Nanobody substitutions against thymidylate synthase

The starting design is a 115-residue nanobody that sits against its target, thymidylate synthase from Pseudomonadota, through its CDR2 loop. All structures and binding effects here come from computation rather than measurement.

Target: MANIALTTRIERNPDLIATDMDGEVVMMSIAKGKYYGIDATGSDIWGWLEKPLTVAEIAEKLCAVYEVDEATAQADTLAFVAQMLEHEVVQVC

Starting nanobody: QVQLQESGGGLVQAGGSLRLSCAVSGITSPPDAYYWYRQAPGKQRELVAIIYLSGLKIYADSAKGRFTISRDNTKNTVYLQMDNLKPEDTAVYYCNAEGGDDDYWGQGTQVTVSS

A model of the two together, with the target as the first chain:
């Protein structure tokens, strides 16, 4: 169960090695032998996370780039961050 | 009545490729996630890949960069591209969708990889 809020600050899991392949980020954990992909809007969010950001800050960036209202951007960001946390693609900091 | 139907299986030599499709009908809104599973004779069903609506894709260790999951929301179709196939990939492949309280499965498509 992920207990995250708009104020939750997240960062990329530093154990991942990532490569951009035509708008899709392909990632691998060498330590765990797992690999992942992120495309669509998720790849933009991954790119922004080269520095730690809060959920609210990510949602603001989505509103700046896409035609989406703030409430929708916040809900979508909460869901995406929860999925990334569940699979250890990102971590809370 | 949500229905999933897999296709694209068949017989292929080791090193070859197949693209599986899962056509989804009867759906009013996209599920949060789609899954591919496989089951070889006498073995338990195992996860192969997940694709979330967000674009996040999760792969089982056995896929090892050889498989790619994708979706086309305009066709309500999920795909599994399988490259560099090995005899141990021989199994019935199932797609699965989870939405709300319901869990929907296709009937499966047979993939057979000969050496």
């Amino acid at each position: 169960m992920a207990n995250i809020a708009l104020t939750t600050r997240i960062e990329r899991n530093p154990d991942l090695i990532a490569t951009d392949m035509d708008g899709e980020v392909v990632m691998m954990s060498i330590a765990k032998g797992k690999y992942y992909g992120i495309d669509a809007t998720g790849s933009d969010i991954w790119g922004w996370l080269e520095k730690p950001l809060t959920v609210a800050e990510i949602a603001e960036k989505l509103c700046a780039v896409y035609e989406v209202d703030e409430a929708t951007a916040q809900a979508d960001t909460l869901a995406f961050v929860a999925q990334m946390l569940e699979h250890e693609v990102v971590q809370v900091c | 009545q949500v229905q999933l139907q897999e296709s694209g299986g068949g017989l292929v030599q080791a090193g070859g490729s197949l693209r599986l499709s899962c056509a989804v009908s009867g759906i009013t809104s996209p599920p949060d996630a789609y899954y591919w599973y496989r089951q070889a004779p006498g073995k338990q069903r195992e996860l192969v890949a997940i694709i979330y609506l967000s674009g996040l894709k999760i792969y089982a260790d056995s896929a090892k960069g050889r498989f790619t999951i994708s979706r086309d929301n305009t066709k309500n179709t999920v795909y599994l591209q399988m490259d560099n196939l090995k005899p141990e990939d021989t199994a019935v492949y199932y797609c699965n969708a989870e939405g709300g309280d319901d869990d929907y499965w296709g009937q499966g498509t047979q993939v057979t990889v000969s050496s």

Numbering runs sequentially along each chain, without an antibody scheme. Binder G55, K57 and Y59 form backbone hydrogen bonds with target D39, G37 and Y35, along a strand and the adjoining loop. Binder Y52, S54 and L56 face a target helix carrying F80, Q83, M84 and H87. Each candidate is made from, and compared with, the best design so far, called the incumbent. Substitutions always refer to the binder.

Is the candidate with Y52F and G99S a stronger binder?

Prediction: No, far weaker. Y52 packs against target Q83 and H87 and hydrogen-bonds to H87, while G99, in CDR3, has no steady contact. The candidate finds no reliable pose. Losing the tyrosine hydroxyl is a plausible cause, but this pair cannot separate the substitutions.

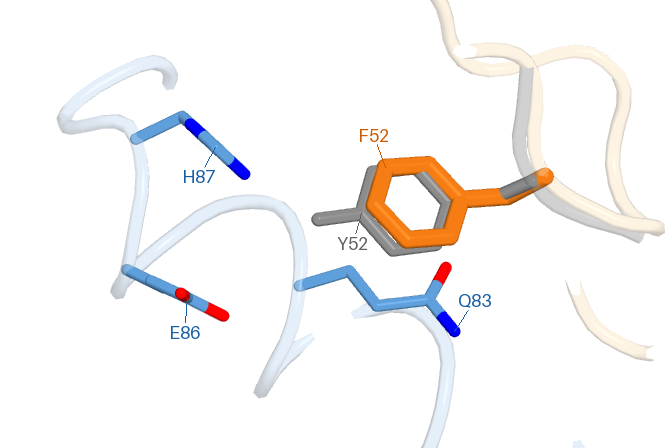
Y52F near target Q83, E86 and H87, laid onto the earlier pose, with the old side chain gray, the new one orange and target residues blue. The close-ups each come from a single predicted structure, whose polar contacts are dashed; the description keeps to bonds found in a majority of the models.

What does S54L do to binding?

Prediction: It enhances binding. Serine touches target F80 and hydrogen-bonds to Q83. Leucine gives up that bond, packs against D76 and F80, and makes a backbone hydrogen bond with G42. The salt bridge to target D39 passes from binder K57 to framework R71. A larger nonpolar side chain probably fills the space beside F80 better. S54L joins the incumbent.

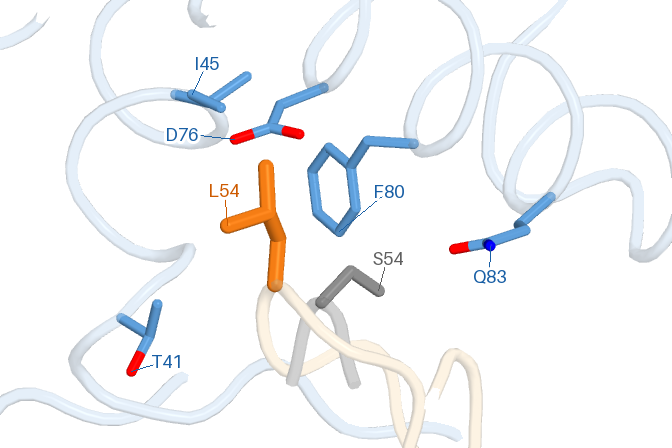
S54L with target T41, I45, D76, F80 and Q83.

Is the candidate with Y52H and L56N better, worse or tied?

Prediction: Much worse, with no dependable placement on the target. In the incumbent, Y52 bonds to target H87 and L56 rests on F80, Q83 and M84. Histidine has a shorter reach and asparagine brings a polar amide to a largely greasy patch, so either could be responsible.

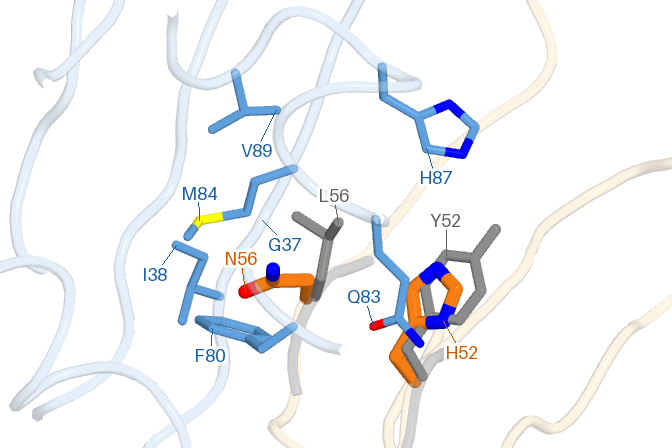
Y52H and L56N on the earlier pose, with target F80, Q83, M84 and H87.

What happens to binding when the nanobody carries Y52G?

Prediction: Binding probably deteriorates. Glycine loses the hydrogen bond to target H87 and only grazes Q83. Binder L56 also leaves M84. New contacts, from binder D32 to Q83 and from L53 to A79 and F80, apparently do not make up the loss.

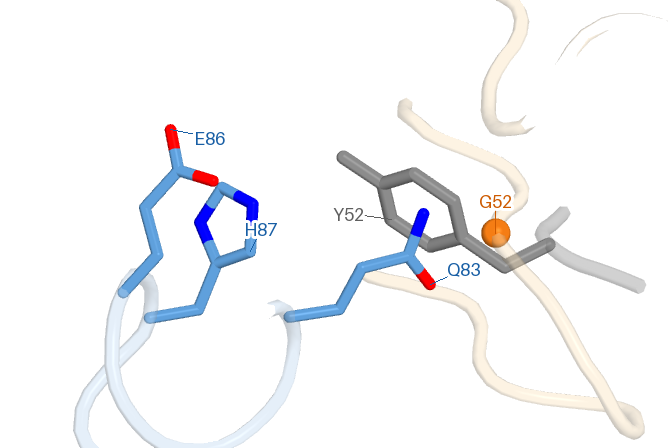
Y52G with target Q83, E86 and H87.

Is Y52F with L54S an upgrade over the incumbent?

Prediction: No, a large downgrade, and no convincing pose emerges. The incumbent's bond to target H87 and leucine packing on D76 and F80 are both at stake. Because L54S restores the original serine, this is simply the starting design plus Y52F, which suggests that the hydroxyl itself matters.

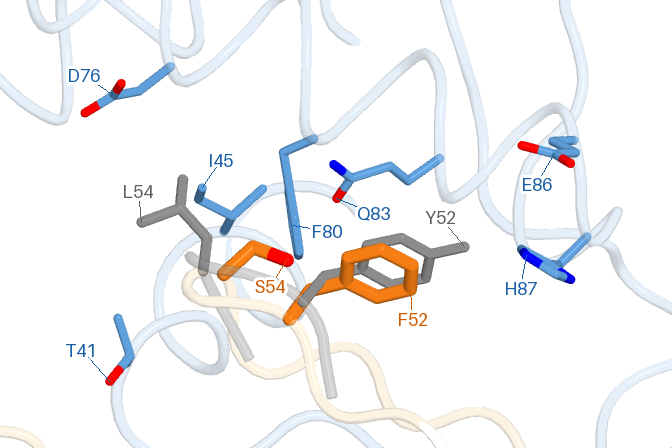
Y52F and L54S on the earlier pose, with target D76, F80, Q83 and H87.

Is the candidate with G55N and K57Q a stronger binder?

Prediction: No, much weaker. Asparagine hydrogen-bonds to target D39, but the backbone-to-backbone bond that glycine makes there disappears. Glutamine keeps the backbone bond to G37 and loses lysine's salt bridge with E24. The pose shifts, breaking the links from binder L54 to G42 and from R71 to D39. Neither substitution can be blamed alone.

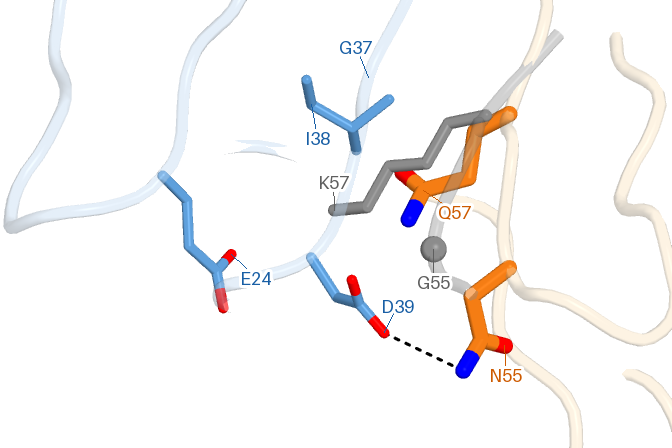
G55N and K57Q with target E24, G37, I38 and D39.

What does Y52I do to binding?

Prediction: It severely impairs binding, leaving the nanobody without a credible pose. Isoleucine cannot reproduce tyrosine's hydrogen bond to target H87. That is probably only part of the explanation, since glycine also lacks the bond and costs less.

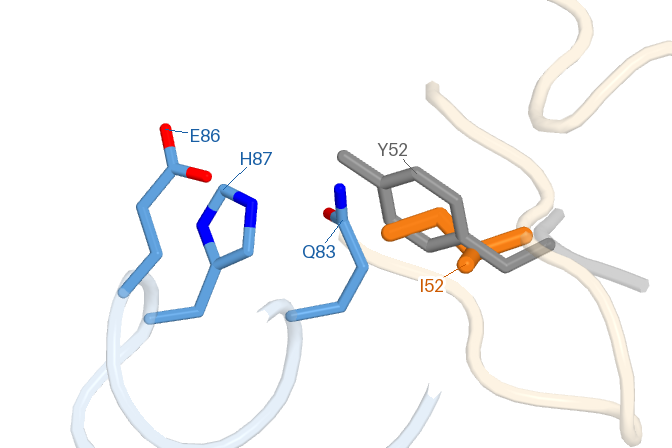
Y52I with target Q83, E86 and H87.

Is the G55I candidate better, worse or tied?

Prediction: Far worse. G55 holds its backbone against target D39, and with isoleucine no reliable pose is found. Glycine needs little room and adopts backbone angles that branched residues resist, and either property may matter here.

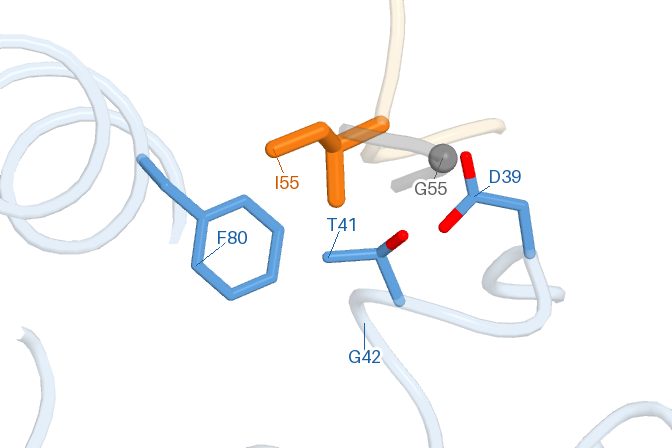
G55I with target D39, T41, G42 and F80.

What happens to binding with L54S and G99Y?

Prediction: Binding probably deteriorates sharply, and the pose becomes uncertain. Serine removes the leucine that packs on target D76 and F80. Yet the starting design docks with that serine, so G99Y may add harm, although G99 has no steady contact to explain it.

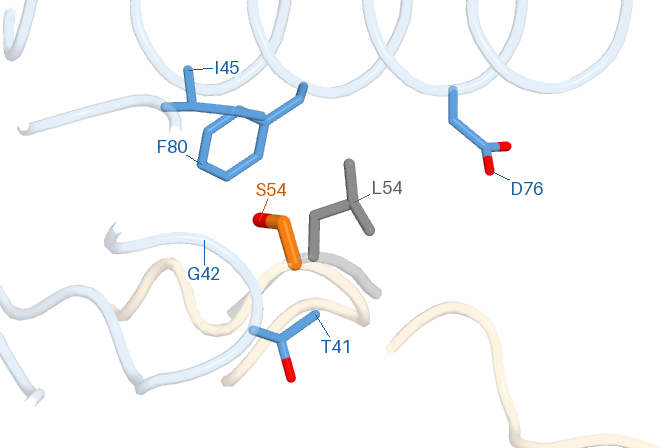
L54S on the earlier pose, with target T41, G42, I45, D76 and F80.

Is Y52V with L56V an upgrade?

Prediction: No, a steep downgrade, with no trustworthy pose. Valine at 52 cannot bond to target H87 as tyrosine does, and valine at 56 may be too short to cover F80, Q83 and M84. Their shares of the loss are unresolved.

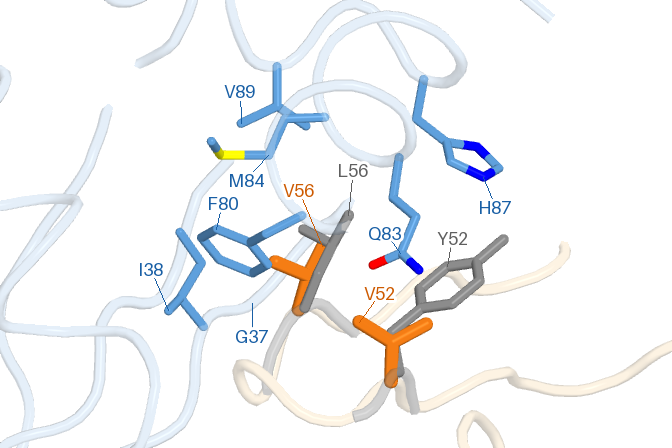
Y52V and L56V on the earlier pose, with target F80, Q83, M84 and H87.

Is the L54I candidate a stronger binder?

Prediction: No, far weaker, and it fails to settle on the target. Isoleucine matches leucine in size and greasiness but branches next to the backbone. That shape may disturb the packing on target D76 and F80 or the backbone bond to G42.

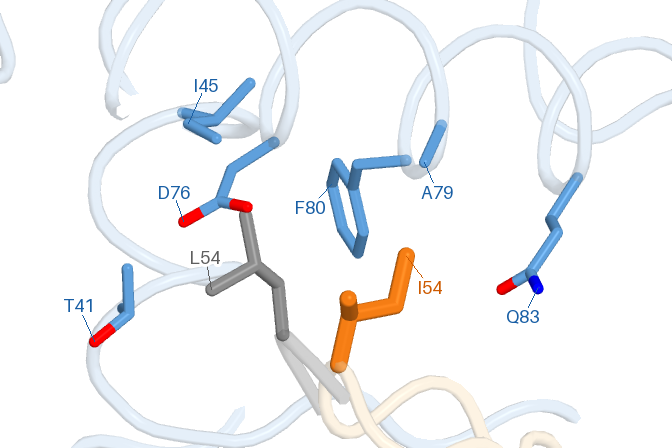
L54I with target T41, I45, D76, A79, F80 and Q83.

What does K57L do to binding?

Prediction: It leaves binding about unchanged. Leucine loses the salt bridge with target E24 but retains the backbone bond to G37 and the packing on G37 and D39. Binder L56 gains contact with I38, and R71 bonds to T41. The charge seems dispensable, but the incumbent keeps K57.

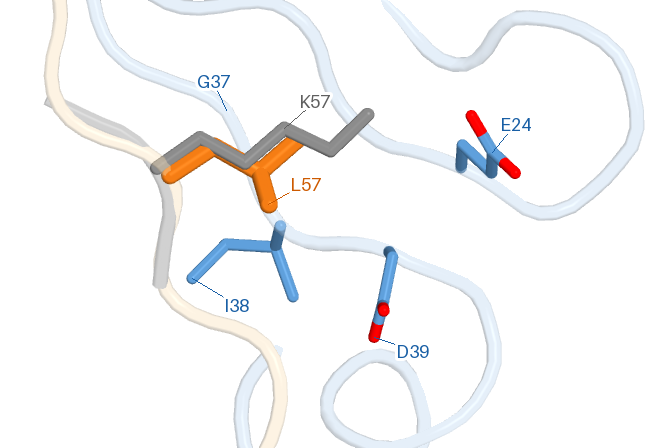
K57L with target E24, G37, I38 and D39.

Is the Y52T candidate better, worse or tied?

Prediction: Much worse, with no well-defined pose. Threonine has a hydroxyl, but probably holds it too close to the backbone to reach target H87, and it has no ring to lay against Q83.

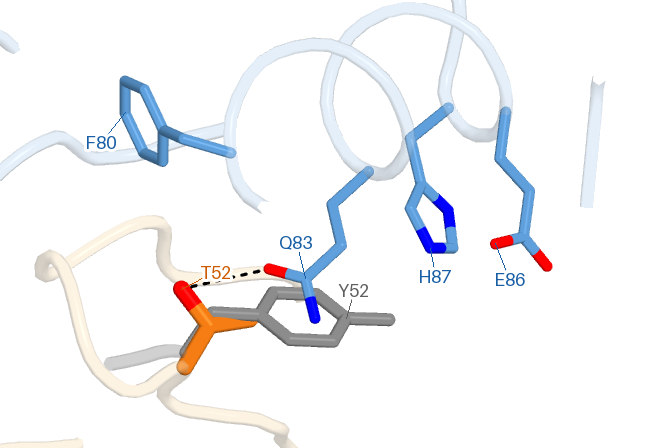
Y52T with target F80, Q83, E86 and H87.

What happens to binding with Y52V alone?

Prediction: Binding probably falls a long way. Valine still touches target Q83, but the H87 bond goes and the pose shifts. Binder L56 trades Q83 for I38, and K57 loses its E24 salt bridge and G37 packing. Like isoleucine and threonine, valine fares worse than glycine, hinting that branching near the backbone adds a penalty.

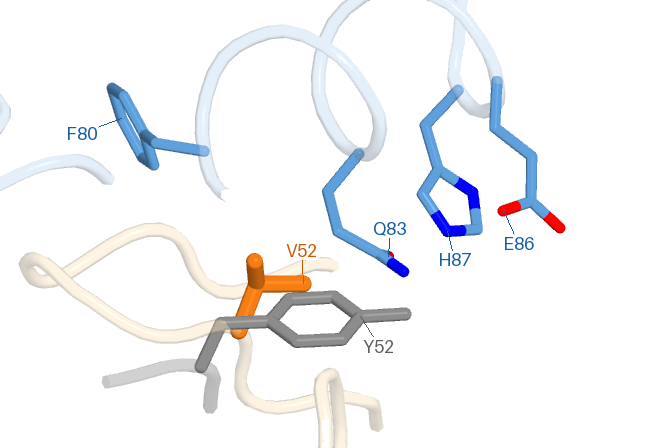
Y52V with target F80, Q83, E86 and H87.

Is K57I an upgrade?

Prediction: No, a sideways move, so the incumbent stands. Isoleucine drops the contacts with target E24 and D39 while keeping the backbone bond and packing at G37. Binder Y59 regains its backbone bond with Y35. As with leucine, the backbone pairing appears to count for more than the charge.

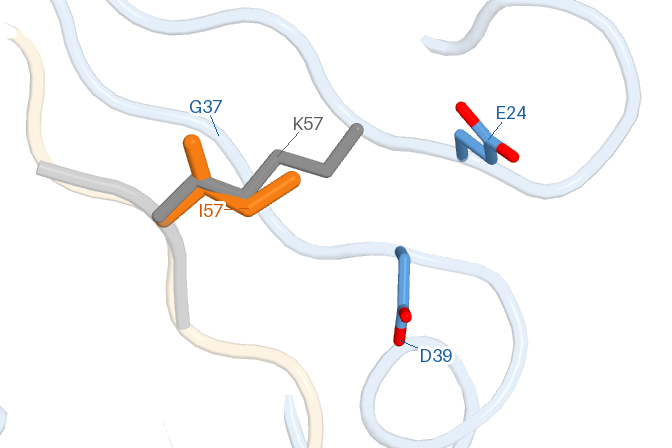
K57I with target E24, G37 and D39.

Is the G55E candidate a stronger binder?

Prediction: No, much weaker. Glutamate preserves the backbone bond to target D39 and packs on D39 and A40, but puts a negative charge beside that aspartate. Binder K57 replaces R71 in the D39 salt bridge. Repulsion may contribute, though the loss with uncharged isoleucine suggests a broader need for glycine.

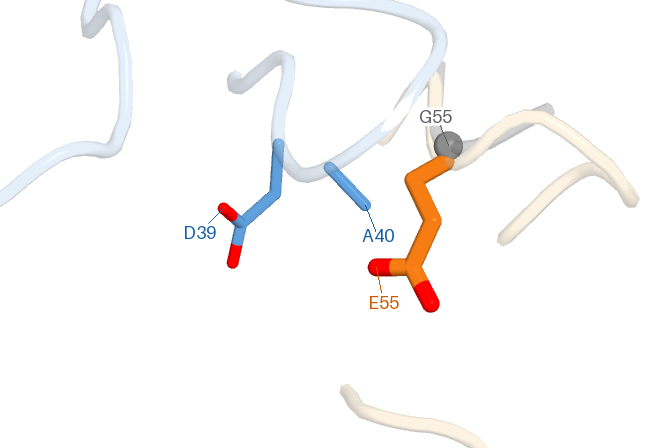
G55E with target D39 and A40.

What do G55R and K57Q together do to binding?

Prediction: They greatly impair it, and no dependable pose remains. The incumbent's backbone bonds to target D39 and G37 run through these positions. Arginine could complement D39 in charge, but earlier results make losing glycine the likelier problem. K57Q is untested alone, so this remains an inference.

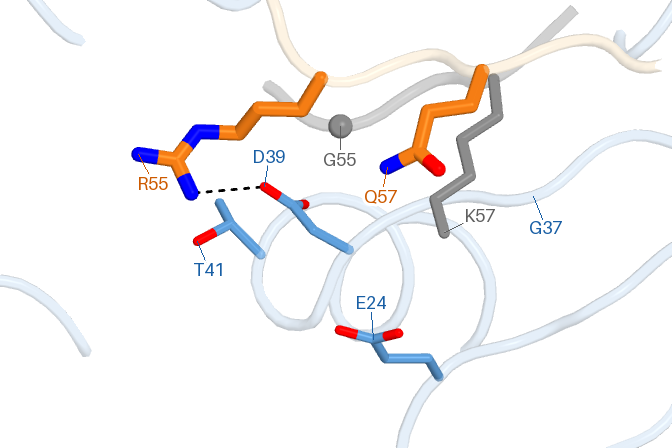
G55R and K57Q with target E24, G37, D39 and T41.

Is the candidate with L53K and I58V better, worse or tied?

Prediction: Better. L53 only brushes target T41 and D76, whereas lysine forms a salt bridge with D76. Valine at 58 packs on Y36 and H87 as isoleucine does, and binder Y59 recovers its backbone bond with Y35. The new charge pair is an appealing explanation, but neither substitution is tested separately. Both are carried forward.

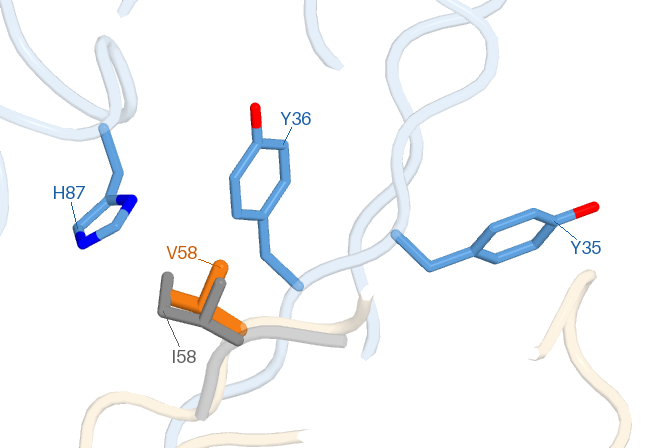
I58V with target Y35, Y36 and H87.

The best design overall carries L53K, S54L and I58V. It is predicted to bind far better than the starting design, with a confidently modelled interface.

Final nanobody: QVQLQESGGGLVQAGGSLRLSCAVSGITSPPDAYYWYRQAPGKQRELVAIIYKLGLKVYADSAKGRFTISRDNTKNTVYLQMDNLKPEDTAVYYCNAEGGDDDYWGQGTQVTVSS

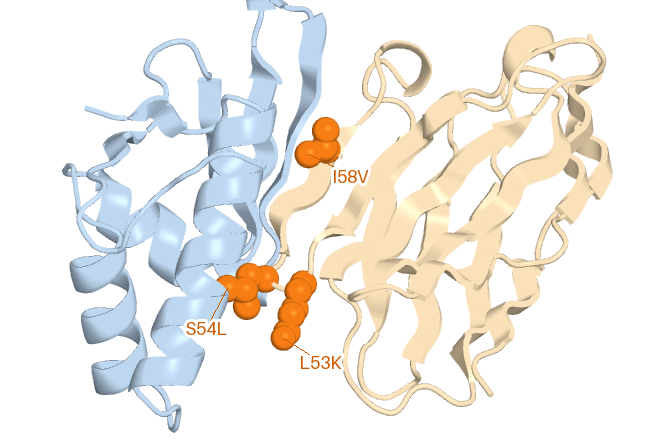
The final complex, with the target pale blue, the binder pale orange and side chains that differ from the start as orange spheres.

Against this target, the predictions favor a CDR2 whose backbone pairs with target Y35, G37, D39 and G42 while its side chains cover the helix from D76 to H87. They favor tyrosine at binder position 52 to reach H87, leucine at 54 beside F80, and glycine at 55 against D39. Leucine at 56 suits the F80 and M84 patch, though it is only ever replaced alongside Y52. Lysine at 53 facing D76 and valine at 58 on Y36 and H87 are favored as a pair. Binder Y59 packs on Y35 and Y36, and framework D61 and R71 form salt bridges with target K34 and D39, all untested by substitution.

Position 57 is more permissive, accepting lysine, leucine or isoleucine with similar predicted binding. The changes to avoid are replacing Y52, adding a side chain at 55, and putting a branch next to the backbone at 54, even one as conservative as isoleucine.